# Substitutions in a nanobody against an archaeal homing endonuclease protein

The target is a homing endonuclease LAGLIDADG domain-containing protein from Archaea.

Target sequence: MRVDWNRHPVSVHSDDKEELERLVNFLKLKYSIRKRSLVMEDREEGGFLFFLYQPCDPRWVAEFMNL

Starting nanobody, numbered sequentially along the chain: EVQLQASGGGLVQAGGSLRLSCAASGRTLYVINMAWFRQAPGKEREFVTAINRYTGSTSYTDSVKGRFTISRDNAKNTVYLEMNSLKPEDTAVYYCATNSIFYSYVPTSESQYQYWGQGTQVTVSS

A model of the two together, with the target as the first chain:
């Protein structure tokens, strides 16, 4: 999984679609992150991505990675 | 938007120890990984060690494992490199680097790092 915090909008990438769906659900349920794209195919790099359209703390993603 | 200040270099005899510091300032919430690279005269810059500030995950190049330790103090936006059992081969300019990209692994490639500090010279004499 890769998150580009310098991008506007912020992008989240993985070769594992289910990992991204779990992250989306985690951010929604615990941190009320609702403004985001659907998980989609990454036509440029392969794998999957979604975009975040509202502020998200990098520490919340780190928390998810430790589950 | 991120500035890095490396310090703690110097001259030391073989078998000695040094502690390097790298302090980040500016847009520090997005300082994800902090790394040390080094460059000896006439050689390519090489990865030494890195830490993800938020997960605490680390990586070390093989030649420093057991001798060097990276640690963090997130309250000060600072990482430390404790260098023990120093060898003449450790002589180099040490560079601190960071990125704003979260990976599932600790990145070890120079091209993965976006912001670089001024180097600090470490000289190990025999």
């Amino acid at each position: 999984m890769r998150v580009d915090w310098n991008r506007h909008p912020v992008s989240v990438h993985s070769d594992d679609k289910e990992e991204l769906e779990r992250l989306v659900n985690f951010l929604k349920l615990k941190y009320s992150i609702r403004k985001r794209s659907l998980v989609m195919e990454d036509r440029e790099e392969g794998g999957f991505l979604f975009f975040l359209y509202q502020p998200c703390d990098p520490r919340w993603v780190a928390e998810f990675m430790n589950l | 938007e991120v500035q890095l200040q490396a310090s703690g270099g110097g001259l030391v005899q073989a078998g000695g120890s040094l502690r390097l510091s790298c302090a980040a300032s500016g847009r520090t919430l997005y300082v994800i990984n902090m790394a040390w690279f080094r460059q000896a005269p006439g050689k390519e810059r090489e990865f030494v060690t890195a830490i993800n500030r938020y997960t605490g995950s680390t990586s070390y190049t093989d030649s420093v494992k057991g001798r060097f330790t990276i640690s963090r103090d997130n309250a000060k936006n600072t990482v430390y490199l404790e260098m023990n059992s120093l060898k003449p081969e450790d002589t180099a300019v040490y560079y601190c680097a960071t990125n704003s990209i979260f990976y599932s692994y600790v990145p070890t490639s120079e091209s993965q790092y976006q912001y670089w500090g001024q180097g600090t010279q470490v000289t190990v004499s025999s």

All structures and binding effects here are computed predictions, with no experimental measurements behind them.

## Variant 1: Y30I/F102Y

The nanobody's Tyr30, in the CDR1 loop, rests against target Trp5 and Pro58. Its CDR3 residue Phe102 makes a backbone hydrogen bond with target Val3 and nestles among Val3, Val61, Ala62 and Met65. What happens when one ring becomes isoleucine and the other gains a hydroxyl?

Prediction: Computed binding goes down, and the starting design remains the parent. The variant has no reliable placement on the target. A hydroxyl may be costly to bury among nonpolar side chains, though either substitution could be responsible.

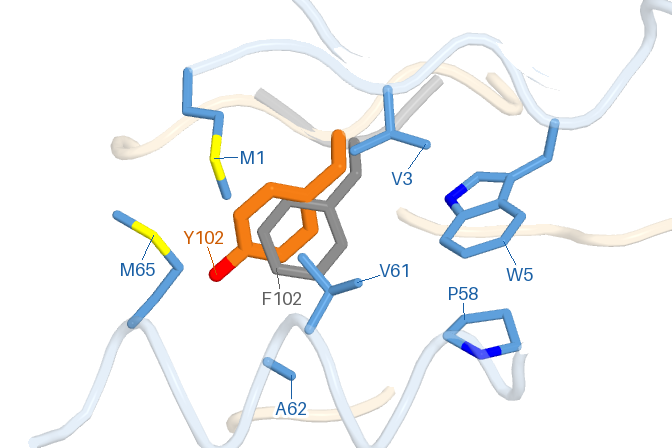
F102Y near target Val3, Val61, Ala62 and Met65, with the old side chain gray, the new one orange and target residues blue. In every panel, a dashed line is a polar contact in that particular model; the text follows the consensus of the predictions, so the two can differ.

## Variant 2: Y30R/V31T

In CDR1, Tyr30 lies on target Trp5 and Pro58, while its neighbor Val31 has no lasting contact. How do a charged arginine and a polar threonine fare here?

Prediction: The pair is predicted to destabilize the complex and is dropped. Its contacts cannot be assigned with confidence. Arginine can stack on tryptophan, but its charge may suit this nonpolar patch less well than tyrosine's ring.

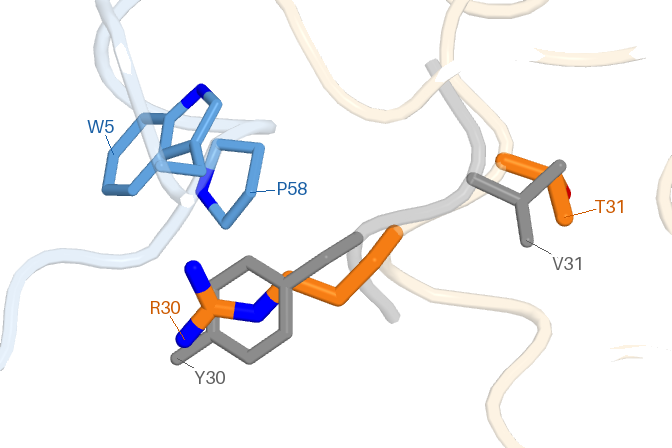
Y30R/V31T beside target Trp5 and Pro58.

## Variant 3: I101L/F102I

CDR3's Ile101 leans on target Arg2 and Asp4, and the adjacent Phe102 meets target Val3, Val61, Ala62 and Met65. Does exchanging both for other hydrophobic residues matter?

Prediction: Computed binding goes down sharply, so the parent stays. No clear bound arrangement emerges. Shape probably counts as well as hydrophobicity, since leucine moves a branch point and isoleucine lacks the reach and flat face of phenylalanine.

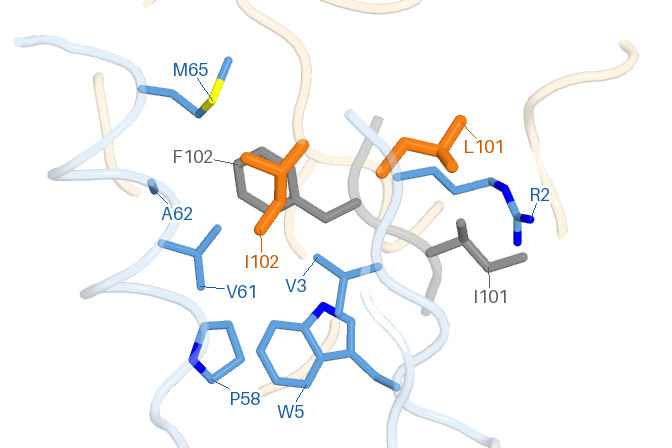
I101L/F102I with target Arg2, Val3, Val61, Ala62 and Met65.

## Variant 4: Y54R/F102Y/S104A

Tyr54 in CDR2 contacts target Pro58 and Arg59. In CDR3, Phe102 sits between target Val3 and the helix bearing Met65, while Ser104 touches target Met1 and hydrogen-bonds to its backbone. What follows from adding a charge at 54, adding a hydroxyl at 102 and removing one at 104?

Prediction: The combination is predicted to diminish binding greatly and is discarded. Its binding geometry is unresolved. The new arginine might repel target Arg59, and alanine offers no side-chain hydrogen bond, but neither effect can be separated from that of F102Y.

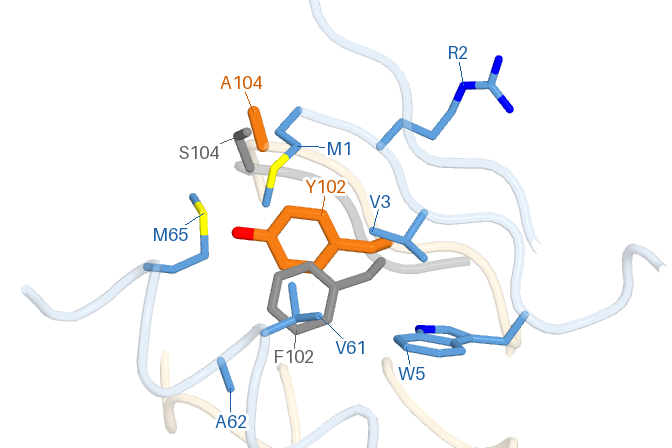
F102Y/S104A overlaid on the parent's bound position, near target Met1, Val3 and Met65.

## Variant 5: Y30A/S100E

The nanobody's Tyr30 covers target Trp5 and Pro58, and its Ser100, in CDR3, pairs backbone to backbone with that same tryptophan. What if the first shrinks to alanine and the second becomes glutamate?

Prediction: This variant is predicted to destabilize the complex severely, leaving the parent in place. It finds no dependable fit. Alanine presumably gives up packing surface, and glutamate may bring a negative charge too near target Asp4.

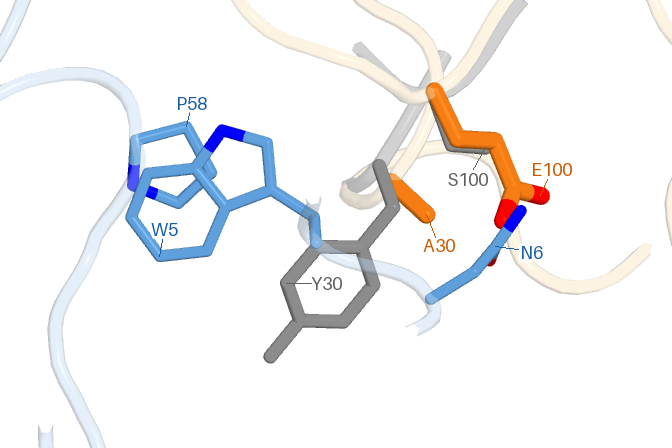
Y30A/S100E superimposed on the bound parent, with target Trp5, Asn6 and Pro58.

## Variant 6: S104F/Q114N

In CDR3, Ser104 hydrogen-bonds to target Met1, and the nanobody's Gln114 does so to target Asn6. How does the complex respond to a ring at 104 and a shorter amide at 114?

Prediction: The substitutions are predicted to diminish binding and are not kept. The new contacts are uncertain. Phenylalanine lacks serine's hydroxyl, and asparagine may fall short of target Asn6, so polar contacts could suffer at either site.

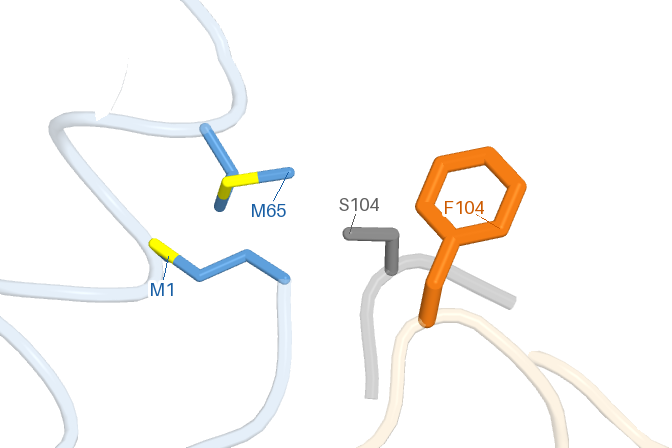
S104F next to target Met1 and Met65.

## Variant 7: Y30P/Q114K

CDR1's Tyr30 presses on target Trp5 and Pro58, while CDR3's Gln114 hydrogen-bonds to target Asn6. What do a rigid proline and a flexible, charged lysine do in their places?

Prediction: Computed binding goes up substantially, and this variant becomes the parent. The nanobody's Pro30 keeps both of tyrosine's partners, whereas its Lys114 only grazes target Asn6. Elsewhere, the ring of nanobody Phe102 trades target Val3 for Trp5, and nanobody Leu29 leaves target Pro58.

Proline may stiffen CDR1 while presenting a compact nonpolar surface to the two target rings. That is a plausible source of the gain, although the lysine arrives with it and could contribute.

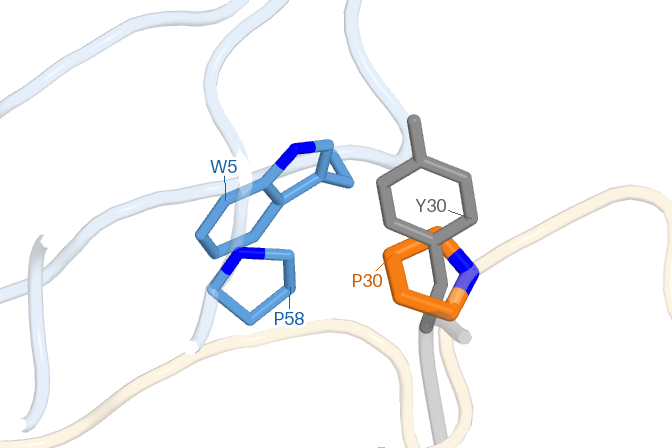
Y30P against target Trp5 and Pro58.

## Variant 8: P30R/Q112E

The parent's Pro30 sits against target Trp5 and Pro58, and its Gln112, in CDR3, makes no persistent contact. What comes of placing a charge at each position?

Prediction: The pair is predicted to diminish binding strongly and is set aside. No trustworthy arrangement is found. As in variant 2, arginine may be a poor match for this patch, and here it also removes proline's backbone restraint.

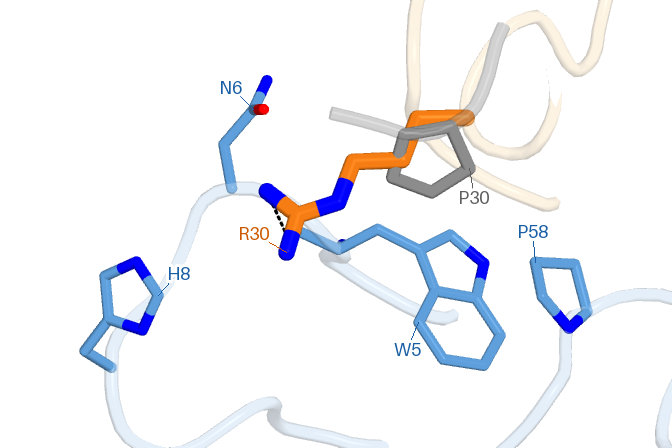
P30R with target Trp5, Asn6, His8 and Pro58.

## Variant 9: S100F/I101N

CDR3's Ser100 bonds through its backbone to target Trp5, and the nanobody's Ile101 lies along target Arg2 and Asp4. What if the polar position turns aromatic and the hydrophobic one turns polar?

Prediction: Computed binding goes down steeply, and the parent is retained. The variant's position on the target is unclear. Isoleucine favors an extended backbone, so asparagine may loosen the pairing with the target strand, while phenylalanine could crowd its surroundings.

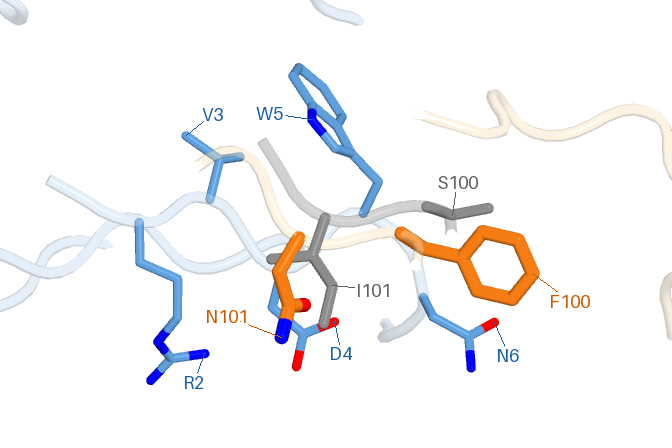
S100F/I101N along target Arg2 through Asn6.

## Variant 10: L29M/P30I/Y115W

In CDR1, Leu29 brushes target Trp5 and Asn6, and the neighboring Pro30 rests on target Trp5 and Pro58. CDR3's Tyr115 just reaches target Asn6. How do methionine, isoleucine and tryptophan compare?

Prediction: Together they are predicted to destabilize the complex markedly, and none is kept. On the nanobody, Met29 has no stable contact, Ile30 holds target Trp5 but misses Pro58, and the new Trp115 settles against target Asn6. The Phe102 ring switches from target Trp5 back to Val3.

The added contact at the edge apparently cannot make up for poorer packing around target Trp5 and Pro58.

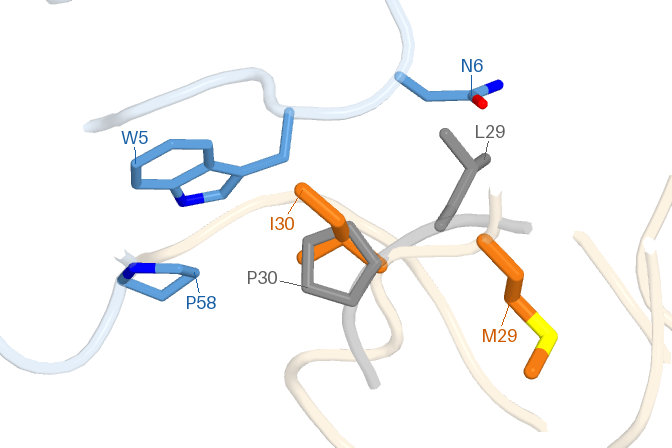
L29M/P30I near target Trp5, Asn6 and Pro58.

## Variant 11: F102R/K114V

The parent's Phe102 is surrounded by target Trp5, Val61, Ala62 and Met65, while its Lys114 skims target Asn6. What happens when 102 gains a positive charge and 114 loses one?

Prediction: Computed binding goes far down, so the parent stands. No convincing complex forms in the calculation. Burying arginine's charge in a hydrophobic pocket seems the likelier cause, given how little the lysine touches.

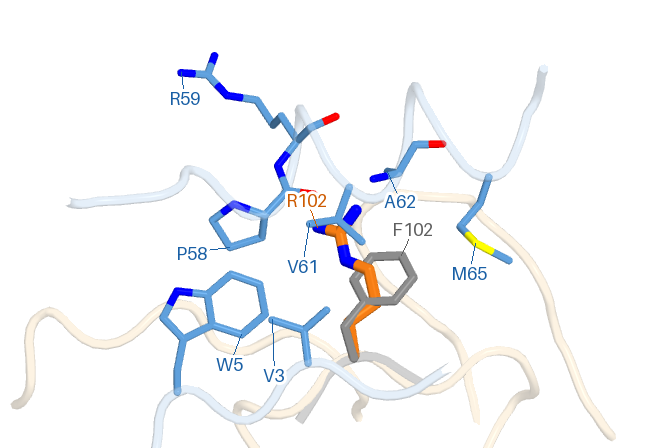
F102R mapped onto the parent's bound position, among target Trp5, Val61, Ala62 and Met65.

## Variant 12: Y54F/F102D/S104N

The nanobody's Tyr54 meets target Pro58 and Arg59, its Phe102 occupies the pocket beside target Val61, and its Ser104 bonds to target Met1. What is the effect of removing the hydroxyl at 54, with an acid at 102 and an amide at 104?

Prediction: The trio is predicted to diminish binding drastically and is dropped. Its contacts remain undetermined. Aspartate would probably underfill the pocket and be costly to strip of water, which could mask whatever the other substitutions do.

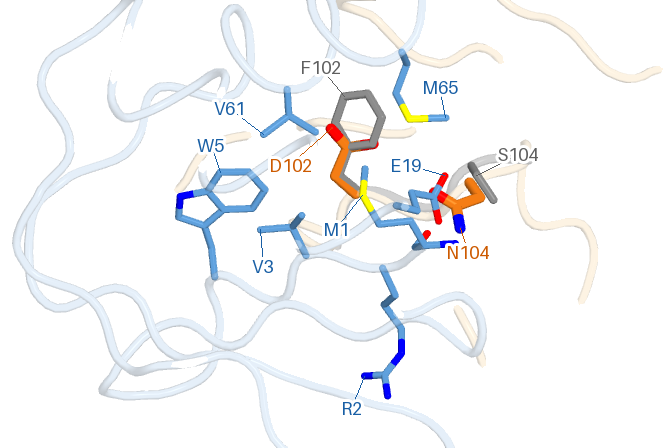
F102D/S104N overlaid on the bound parent, with target Met1, Trp5, Val61 and Met65.

## Variant 13: I101L/S104D/Y115Q

Three CDR3 residues change: Ile101, which contacts target Arg2 and Asp4; Ser104, which bonds to the backbone of target Met1; and Tyr115, which lightly touches target Asn6. How do leucine, aspartate and glutamine fare?

Prediction: They are predicted to destabilize the complex considerably, and the parent carries on. The variant cannot be placed reliably. Leucine may support an extended backbone less well, and aspartate's charged side chain cannot donate a hydrogen bond as serine's can.

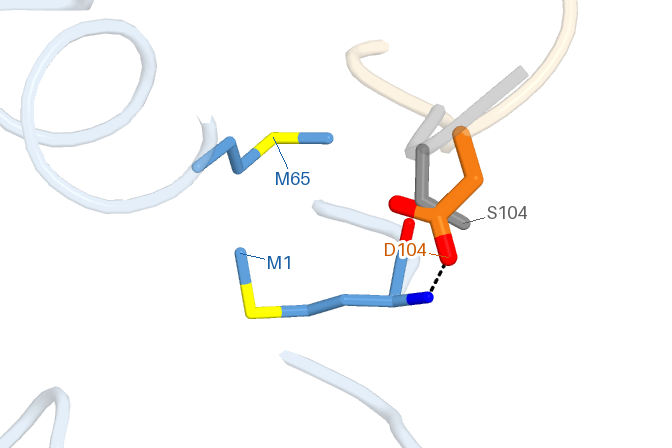
S104D beside target Met1 and Met65.

## Variant 14: F102V/S104W

CDR3's Phe102 reaches target Trp5, Val61, Ala62 and Met65, and the nanobody's small Ser104 pairs with target Met1. What if the bulk moves from 102 to 104?

Prediction: Computed binding goes down heavily, and both substitutions are discarded. No well-defined binding mode appears. Valine is probably too short to span the pocket, and a tryptophan farther along the loop may crowd the end of the target chain.

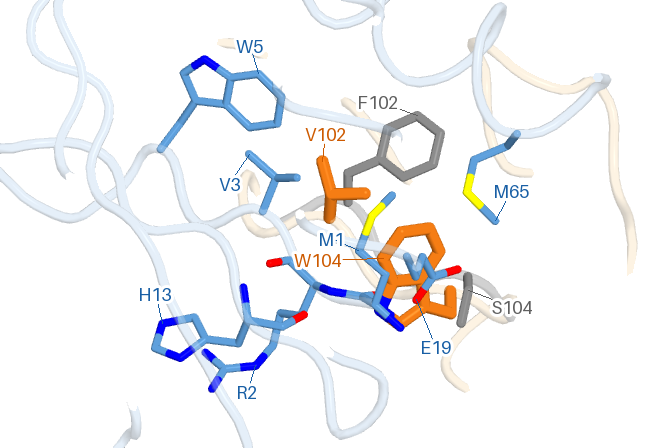
F102V/S104W superimposed on the parent's bound position, near target Met1, Val3, Trp5 and Met65.

## Variant 15: L29E/V31I/S100R

In CDR1, Leu29 makes only glancing contact with target Trp5 and Asn6, and the nanobody's Val31 has no regular partner. CDR3's Ser100 holds target Trp5 through a backbone hydrogen bond. What do glutamate, isoleucine and arginine bring?

Prediction: This set is predicted to boost binding and becomes the new parent. The nanobody's Arg100 preserves the backbone bond and adds packing against target Trp5 and Asn6. Its Glu29 and Ile31 have no consistent contact with the target.

Arginine's long side chain and flat, charged tip are well suited to lying against an aromatic ring. The added packing may explain the gain, but indirect effects from the CDR1 substitutions cannot be excluded.

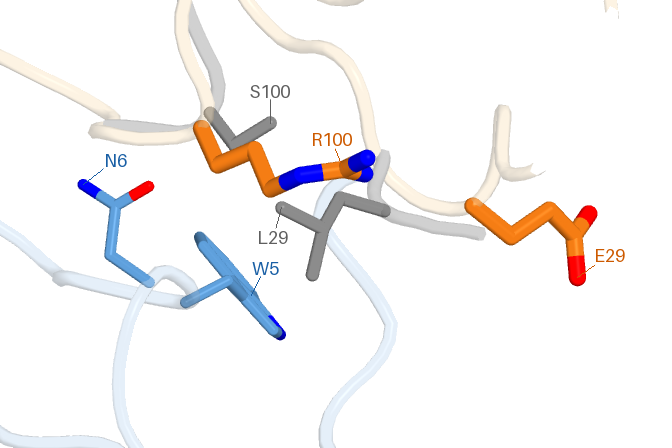
L29E/S100R with target Trp5 and Asn6.

## Variant 16: P30N/R100S/I101V

The parent's Pro30 contacts target Trp5 and Pro58, its Arg100 target Trp5 and Asn6, and its Ile101 target Arg2 and Asp4. What results from an amide at 30, a return to serine at 100 and a smaller branched residue at 101?

Prediction: The variant is predicted to diminish binding sharply and is not adopted. Its bound structure is uncertain. Each substitution could remove some packing surface, and asparagine may also make CDR1 more flexible.

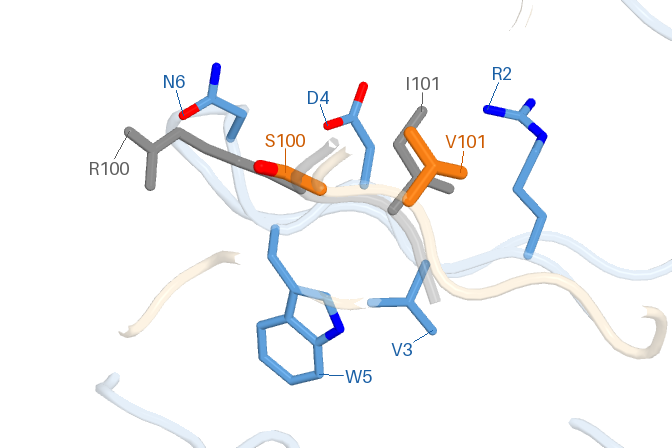
R100S/I101V alongside target Arg2 through Asn6.

## Variant 17: P30D/I101P

CDR1's Pro30 lies on target Trp5 and Pro58, and CDR3's Ile101 flanks target Arg2 and Asp4. What happens when 30 becomes acidic and proline appears at 101?

Prediction: Computed binding goes down by a wide margin, leaving the parent unchanged. No secure fit is obtained. Aspartate likely suits the nonpolar patch poorly, and proline may distort a stretch of CDR3 whose backbone bonds to the target on either side of it.

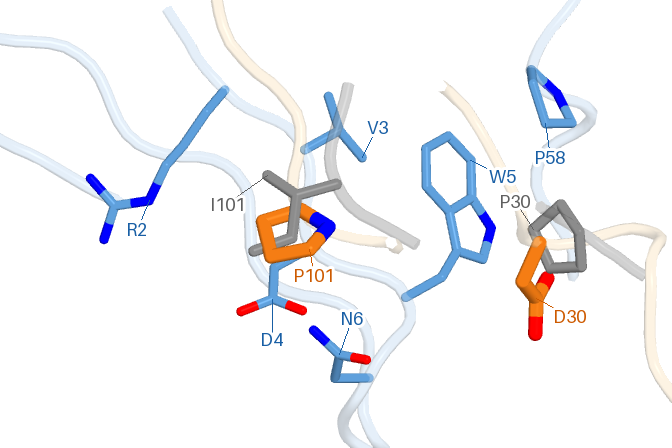
P30D/I101P mapped onto the bound parent, with target Arg2, Asp4, Trp5 and Pro58.

## Variant 18: I101R/Y103P

Ile101 and Tyr103 of CDR3 both lean on target Arg2, and the isoleucine also touches target Asp4. How do arginine and proline serve in these places?

Prediction: The pair is predicted to destabilize the complex greatly, so the parent is kept. The new contacts cannot be established. Arginine might pair with target Asp4 but could be repelled by target Arg2, while proline removes an aromatic surface and may bend the paired backbone.

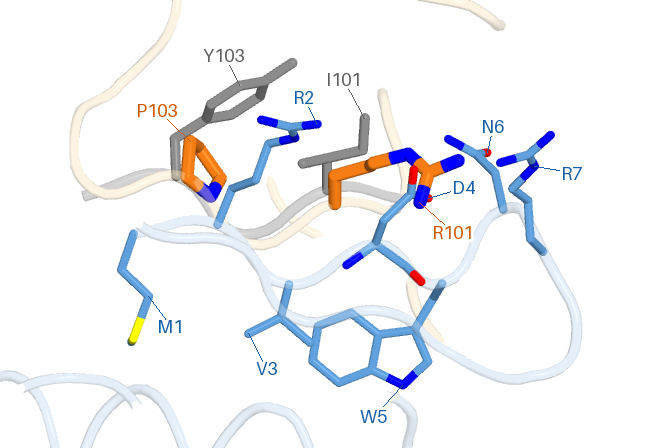
I101R/Y103P overlaid on the parent's bound position, along target Met1 through Arg7.

## The resulting design

Variant 15 is the best overall. It carries L29E/Y30P/V31I/S100R/Q114K, has a confidently modelled interface and is predicted to bind far better than the starting nanobody.

Final sequence: EVQLQASGGGLVQAGGSLRLSCAASGRTEPIINMAWFRQAPGKEREFVTAINRYTGSTSYTDSVKGRFTISRDNAKNTVYLEMNSLKPEDTAVYYCATNRIFYSYVPTSESQYKYWGQGTQVTVSS

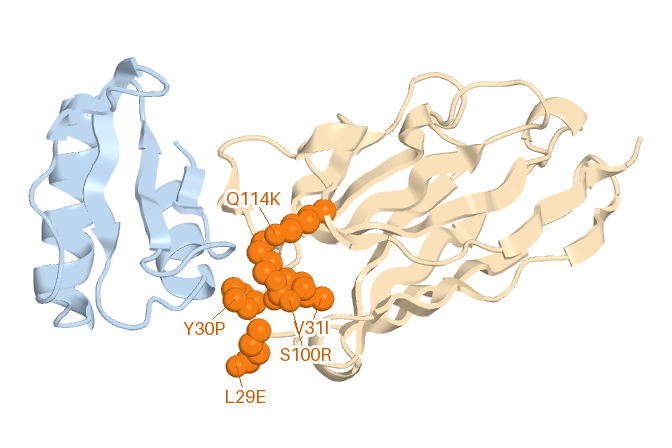
The whole final complex, with the target pale blue, the nanobody pale orange and side chains that differ from the start as orange spheres.

## What this target wants from a binder

The predictions favor an extended CDR3 whose positions 100, 102 and 104 make backbone hydrogen bonds with target Trp5, Val3 and Met1, respectively. At its center they favor phenylalanine at 102, nestled among target Trp5, Pro58, Val61, Ala62 and Met65. Around it they favor a long arginine at 100 against target Trp5 and Asn6, a branched isoleucine at 101 and an aromatic tyrosine at 103 against target Arg2, and a small serine at 104.

The other loops supply further packing. The nanobody's compact, nonpolar Pro30 and its Ile32 cover target Trp5 and Pro58, while its Tyr54 and Thr55 meet the target helix at Pro58, Arg59 and Ala62.

The predictions argue against charged or polar residues at nanobody position 30, proline within the paired stretch of CDR3, and the replacements tried at 101, 102 and 104, even conservative ones. Because every variant combines substitutions, these preferences are inferred from patterns and are not isolated effects of single residues.